Nanobody variants against a bacterial L-PSP/chorismate mutase-like protein

The starting design is a nanobody that lies across a largely helical surface of a bacterial endoribonuclease L-PSP/chorismate mutase-like domain-containing protein. All structures here are computer models, and every effect on binding is predicted from them, not measured.

Target sequence: MAGHVPIYLGLVGRDLSVREGYDAARAACLSGLAAARVYLGSLDRIRAIAKLAVSLATPADFQEHPKVADGASELLLNLFGADLVPPRIVLGVSSIPLGMPVEVELVFEIEA

Starting nanobody: AVQLQASGGGFVQPGGSLRLSCAASGFTFSIFLMGWFRQAPGKEREFVSAIEPSGGSTYYADSVKGRFTISRDNSKNTVYLQMNSLRAEDTATYYCAAIGKDERKKKLTDYWGQGTQVTVSS

Predicted structure:
Amino acid sequence: MAGHVPIYLGLVGRDLSVREGYDAARAACLSGLAAARVYLGSLDRIRAIAKLAVSLATPADFQEHPKVADGASELLLNLFGADLVPPRIVLGVSSIPLGMPVEVELVFEIEA
Amino acid sequence: AVQLQASGGGFVQPGGSLRLSCAASGFTFSIFLMGWFRQAPGKEREFVSAIEPSGGSTYYADSVKGRFTISRDNSKNTVYLQMNSLRAEDTATYYCAAIGKDERKKKLTDYWGQGTQVTVSS
Repeated sequence: MAGHVPIYLGLVGRDLSVREGYDAARAACLSGLAAARVYLGSLDRIRAIAKLAVSLATPADFQEHPKVADGASELLLNLFGADLVPPRIVLGVSSIPLGMPVEVELVFEIEA
Repeated sequence: AVQLQASGGGFVQPGGSLRLSCAASGFTFSIFLMGWFRQAPGKEREFVSAIEPSGGSTYYADSVKGRFTISRDNSKNTVYLQMNSLRAEDTATYYCAAIGKDERKKKLTDYWGQGTQVTVSS
């Protein structure tokens, strides 16, 4: 049991580098897409991604939130092209549950 | 027509290994994210692993990290899942999937393959 340490825990800009935060945001965004696929059965019903929200656990003096959030945005750009990349909101927060450094929320517009 | 043909499933003892393959046709494989999902009887389908189009970034569910490895060969339009240190809880039907943009519809799309059965039992 001893000796296991999770890769992405703690504050971006203190415990994790900007690059590690970027990688965490990219992975969280992929997890959101995978969850949507499981829930909907397929992504074909999605008309658009209406919103990308990225919350980062950071120290108060952290200033590189957009570089971290780019991990999520660039995954969407790579897969779907610029015309399907959503507007985003990026915020620093003091903590995220379970000590996670990044949380990503995707909002989808569904065809009827 | 798009086809995703998964193969390589079978019976294996705990601690054993299997390698799944998924051969793709009917779309531009090199620009799609490829992945694996699984579904055990009576359970919801769950994410296992994915690999980005360039073959650079890979992703794994926590339950399989360190034991499974995803890879792709764009020259063969094939994605692979190497499964090591298999456990009874890995027993499921494994499905390959492709995720990307349908260029004709300018919207998100995905393709599913037929599943291949993996059974881990002593």

Residues are numbered sequentially along each chain, not by an antibody scheme. In the binder, L33 of CDR1 rests against target L30 and L79, while E52 and Y59 of CDR2 engage target R26. CDR3 sets I99, K101 and L108 around target F80, and its K101, K107 and D110 form salt bridges with target D83, E111 and R37, respectively. Framework residues F37, F47 and W112 add packing. This design is the parent sequence until a better mutant replaces it.

With L33D applied, predicted binding is reduced. The binder's leucine lies against target L30 and L79, whereas the mutant cannot be placed reliably. A charged carboxylate is probably a poor partner for two leucines, which cannot replace the water it would lose.

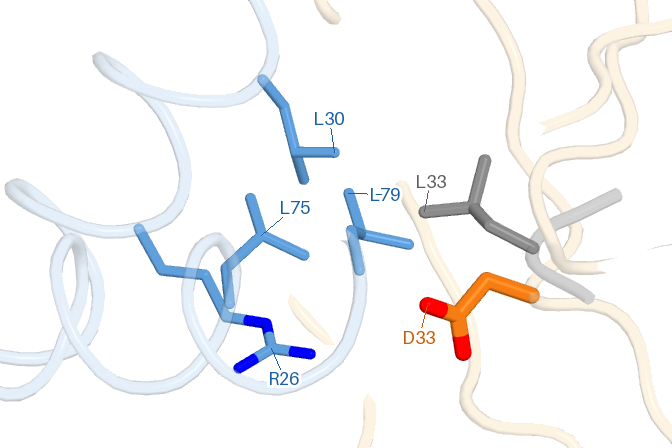
L33D, with the old side chain gray, the new one orange, and target R26, L30, L75 and L79 blue. Only one of the repeated predictions is pictured each time, with dashes for its possible hydrogen bonds; the description keeps to bonds found in a majority of the models.

Carrying Y59Q/Y111W, the binder is expected to bind much less readily. Y59 normally hydrogen-bonds to target R26 and covers A27 and L30, while binder Y111 bonds to target R37 through its backbone. The mutant has no dependable pose. Losing the ring at 59 is a plausible cause, but the pair does not separate the two effects.

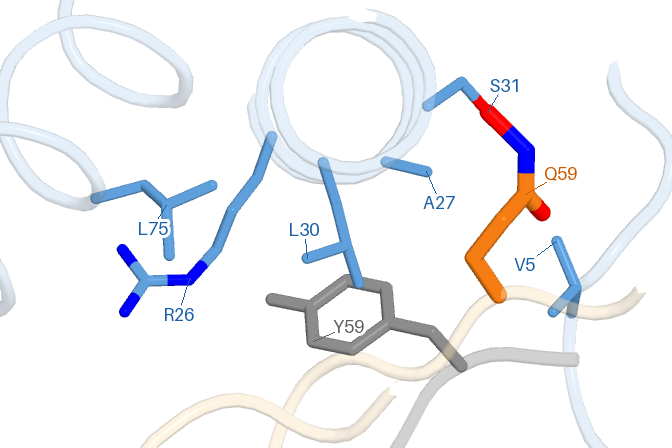
Y59Q near target R26, A27 and L30.

If we introduce G100E/T109Y, we see far looser predicted binding. Binder G100 only grazes target L79 and F80, and T109 only grazes target D44. Larger side chains may crowd the interface or reshape CDR3, although no trustworthy complex emerges to show this.

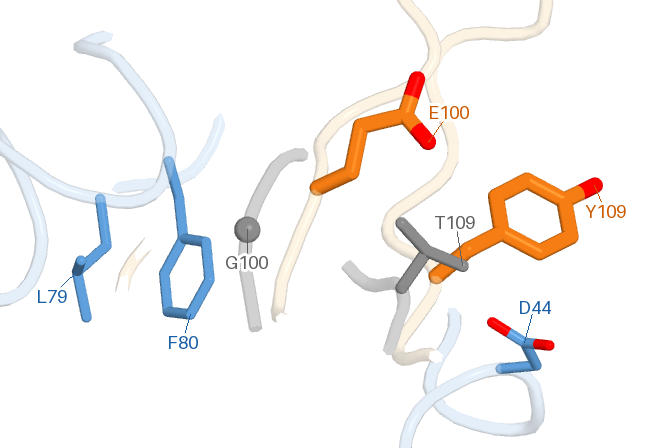
G100E/T109Y laid onto the parent pose, with target D44, L79 and F80.

K107R, compared with the parent sequence, produces about equivalent predicted binding. Arginine keeps lysine's hydrogen bond to the target D44 backbone and its salt bridge with E111, while losing the packing against D44. Either long, positive side chain seems to serve, and the parent is unchanged.

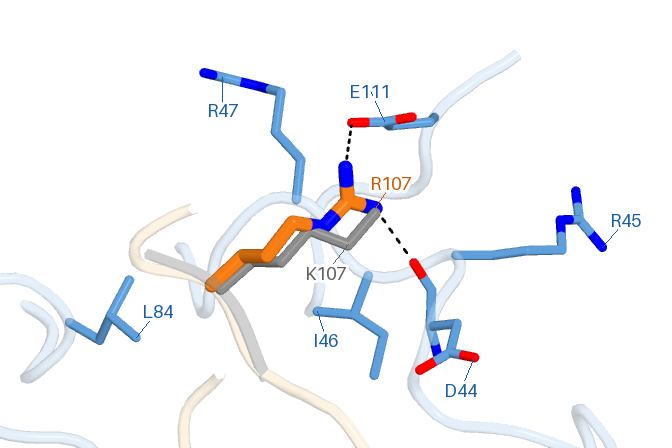
K107R near target D44, I46 and E111.

E52L/K101V is predicted to strongly disfavor complex formation. In the parent, E52 pairs with target R26 and touches L75, while K101 lies along target F80 and L84 to reach D83. The mutant's placement is uncertain, but neither hydrophobic replacement can make a salt bridge, which may explain the loss.

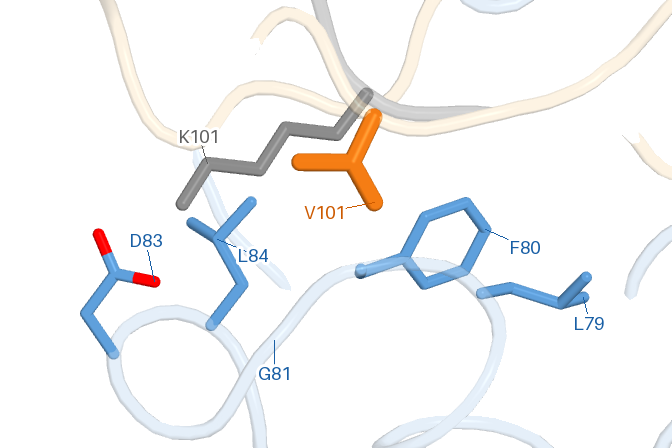
K101V laid onto the parent pose, with target F80, D83 and L84.

With Y59N applied, modelled binding is greatly reduced, and no convincing arrangement is found. Asparagine is short and polar, so it probably cannot reproduce tyrosine's combination of a broad face against target A27 and L30 and a hydroxyl that reaches R26.

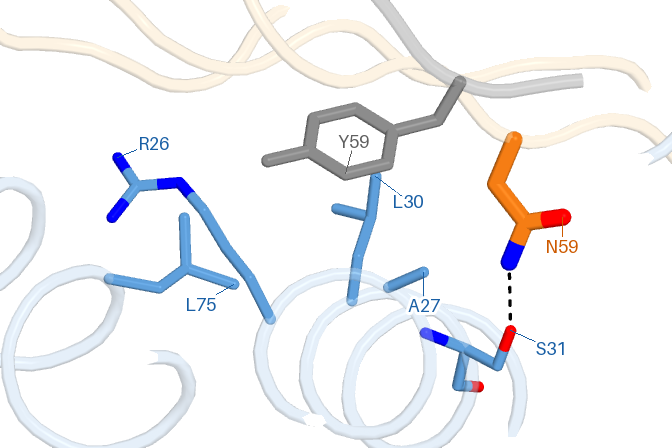
Y59N near target R26, A27 and L30.

Given K101V/K106N, the binder is predicted to bind much less readily. Valine cannot supply K101's salt bridge to target D83, whereas binder K106 has only glancing contact with D83 and L84 to lose. That makes position 101 the likelier cause, though the mutant's own contacts are unresolved.

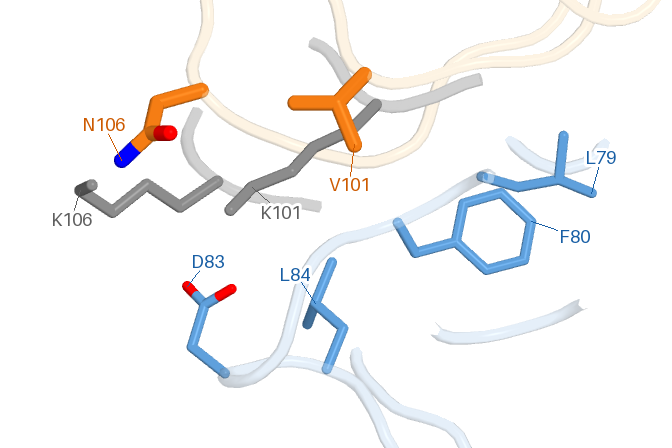
K101V/K106N laid onto the parent pose, with target L79, F80, D83 and L84.

If we introduce Y59A, the prediction is looser binding, again without a reliable pose. Alanine removes both the ring that covers target A27 and L30 and the hydroxyl that meets R26. The penalty is smaller than with asparagine, perhaps because a methyl group suits this nonpolar patch better than an amide.

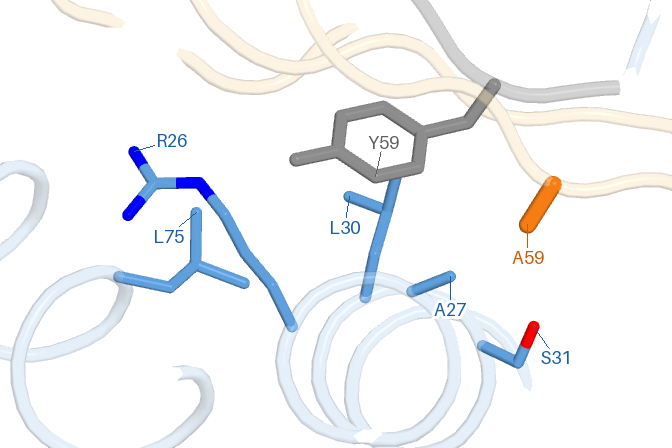
Y59A near target R26, A27 and L30.

E52Q, set against the parent sequence, produces far looser computed binding. Glutamine is nearly the size of glutamate but has no charge to pair with target R26. Although the mutant cannot be positioned with confidence, so large a loss from so small a change suggests that the salt bridge matters.

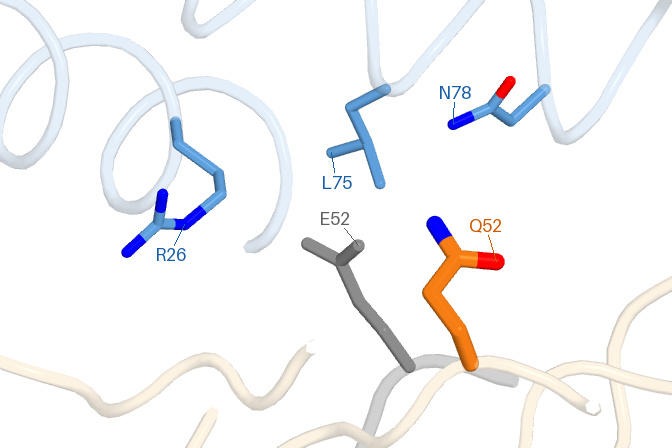
E52Q near target R26, L75 and N78.

K106N is predicted to favor complex formation, and this mutant becomes the parent sequence. Both side chains merely brush target D83 and L84, and binder W112 loses a hydrogen bond to the target G41 backbone, so the contacts do not explain the gain. The result does point to K101V as the harmful member of K101V/K106N.

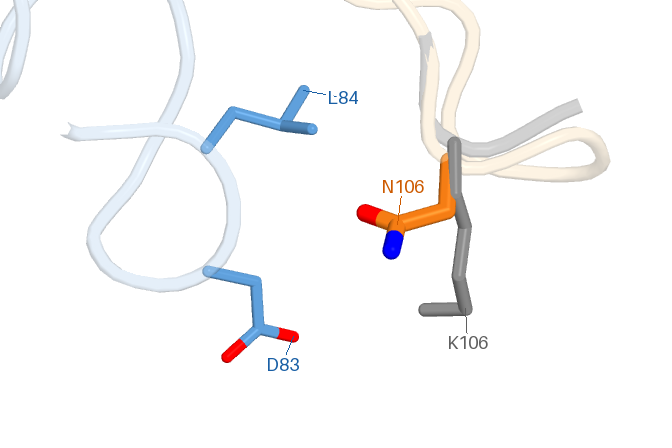
K106N near target D83 and L84.

With Y59I applied, binding is expected to be reduced. In this parent, tyrosine packs against target A27 and L30, while isoleucine touches L30 and S31. Binder Y60 gains a hydrogen bond to the target G3 backbone, apparently without compensating. Hydrophobicity alone seems insufficient at 59, where a flat ring may fit the helix better than a branched chain.

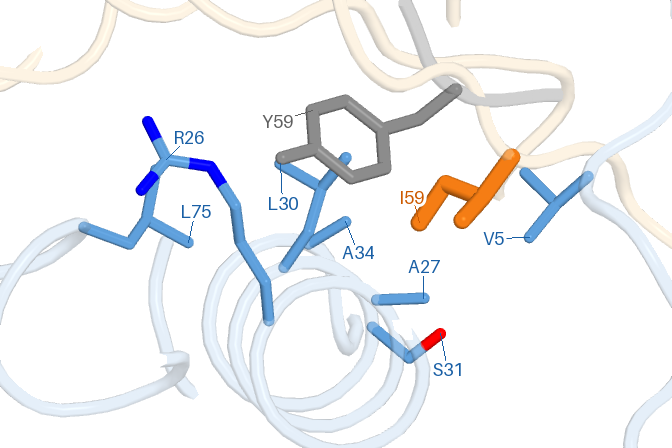
Y59I near target A27, L30 and S31.

Carrying I31T/L108P, the binder is predicted to bind more readily, and both mutations enter the parent sequence. Neither residue at 31 makes steady target contact. Proline at 108 retains leucine's packing against target I46 and F80 but gives up I49. Nearby, binder K107 gains a hydrogen bond to the target I46 backbone and loses its salt bridge with E111, and binder D110 loses a hydrogen bond to target S42. Proline may stiffen CDR3 in a useful shape, but the gain belongs to the pair.

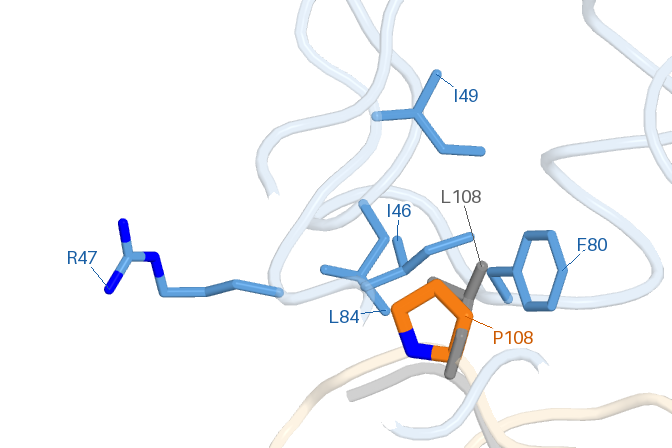
L108P near target I46, I49 and F80.

If we introduce E52R/I99V, we see much looser modelled binding and no well-defined complex. Here E52 pairs with target R26, touches L75 and hydrogen-bonds to N78, so arginine would bring a positive charge up to another. Valine also shortens the side chain that meets target R37, L43 and F80. Repulsion and lost packing could both contribute.

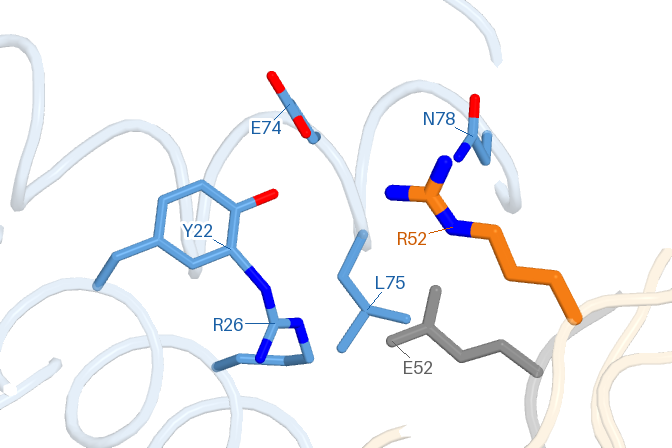
E52R near target R26, L75 and N78.

K101V/P108L, compared with the parent sequence, produces far weaker predicted binding. It removes a lysine that bonds to the target F80 backbone, packs against F80 and L84 and pairs with D83, along with the proline against target I46 and F80. The new contacts are uncertain, but the outcome agrees with the other mutants containing K101V.

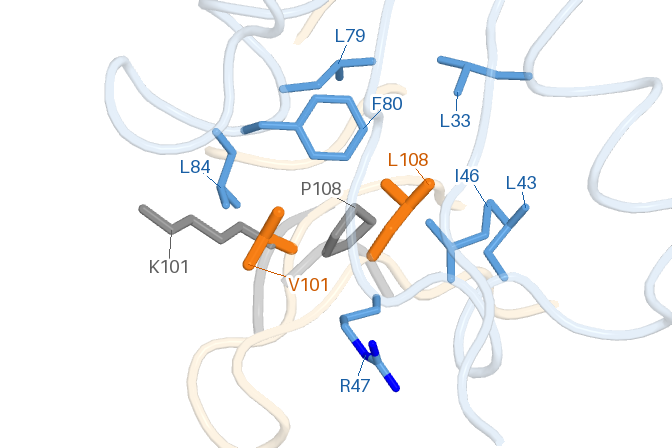
K101V/P108L near target I46, F80 and L84.

Y59T/A97Y is expected to disfavor complex formation. Threonine keeps contact with target L30 but loses the packing against R26 and A27 and the hydrogen bond to R26. Binder position 97 stays marginal, skimming target R37 as alanine and target L33 and A34 as tyrosine. Binder K107 trades its bond to target I46 for the E111 salt bridge, and binder K65 leaves target I7. The loss fits the other replacements of Y59, although A97Y may share in it.

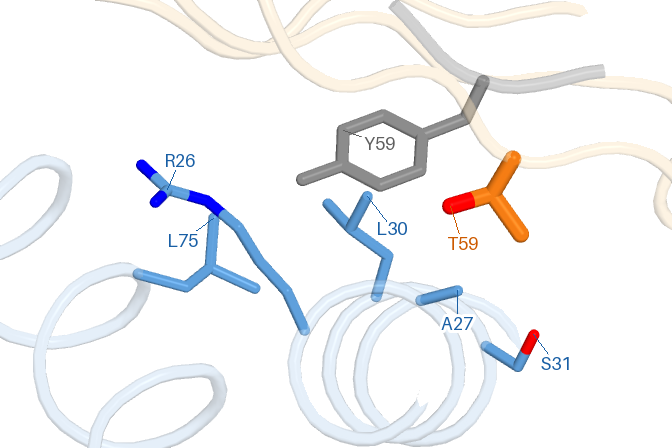
Y59T near target R26, A27 and L30.

With S57G/K107R applied, predicted binding is enhanced, and both mutations are carried forward. Glycine gives up serine's faint contact with target R26. Arginine keeps the hydrogen bond to the target D44 backbone, drops the one to I46 and restores the salt bridge with E111. Binder D110 exchanges packing against target S42 for a hydrogen bond, and binder K65 loses contact with target I7. Because K107R alone is neutral in the starting design, the gain could come from S57G, from arginine in the altered loop, or from both.

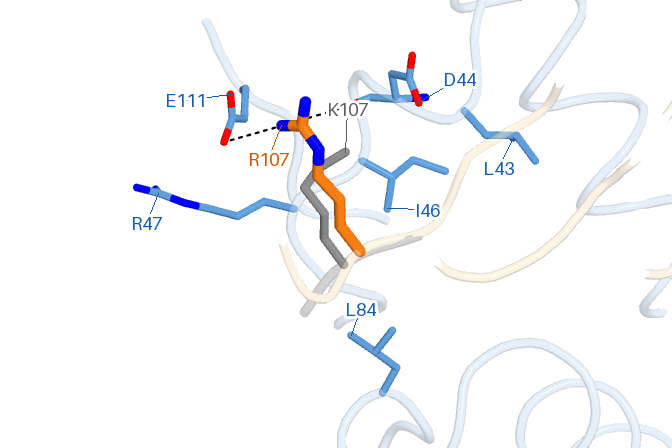
K107R near target D44, I46 and E111.

Given K101R/P108L, the binder is computed to bind far less readily. Arginine retains lysine's contacts with target F80, D83 and L84, and leucine adds target I49 to proline's I46 and F80. Binder D110 even gains packing against target S42 and a backbone hydrogen bond to D44. These contacts do not account for the loss, and neither mutation can be blamed alone.

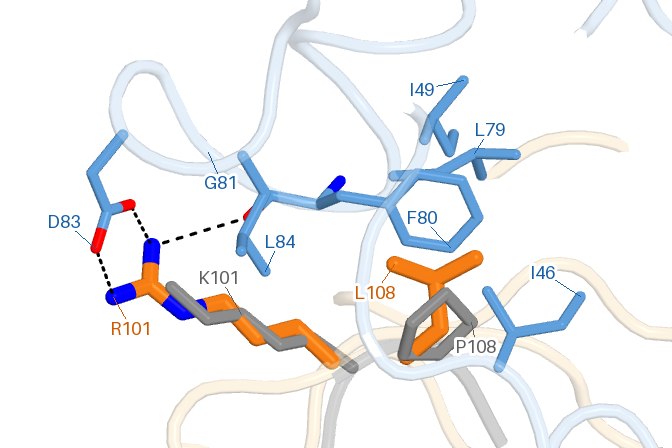
K101R/P108L near target I46, I49, F80, D83 and L84.

The best design in the series carries I31T/S57G/K106N/K107R/L108P. It is predicted to bind far better than the start, and its interface is modelled with confidence, including hydrogen bonds from binder N106 to target D83 and from binder T109 to target D44.

Final nanobody: AVQLQASGGGFVQPGGSLRLSCAASGFTFSTFLMGWFRQAPGKEREFVSAIEPSGGGTYYADSVKGRFTISRDNSKNTVYLQMNSLRAEDTATYYCAAIGKDERKNRPTDYWGQGTQVTVSS

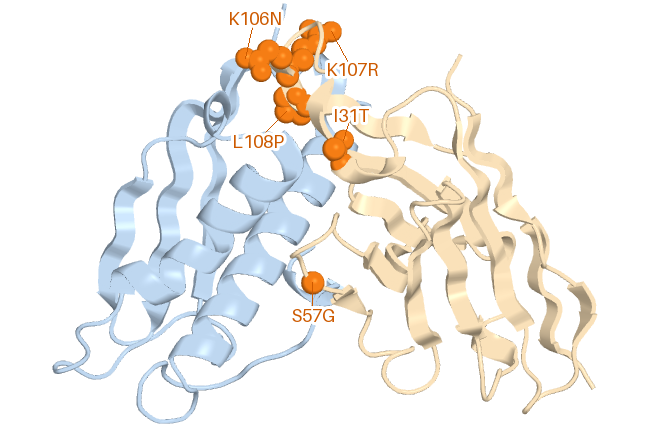
The final complex, with the target pale blue, the binder pale orange and the side chains that differ from the start as orange spheres.

Against this target, the predictions favor nonpolar packing bordered by matched charges. On the helices, they favor binder leucine at 33 against target L30 and L79, glutamate at 52 opposite target R26, and tyrosine at 59 over target A27 and L30. In CDR3, they favor lysine at 101, running past target F80 and L84 to D83, and asparagine at 106. The best model also places binder I99 and P108 against target F80, R107 opposite target E111 and D110 opposite target R37, though their separate contributions are not established. The changes to avoid, by these predictions, are a negative charge at 33, loss of the negative charge at 52, smaller side chains at 59, valine at 101, added bulk at 100 and 109 together, and arginine at 101 combined with leucine at 108.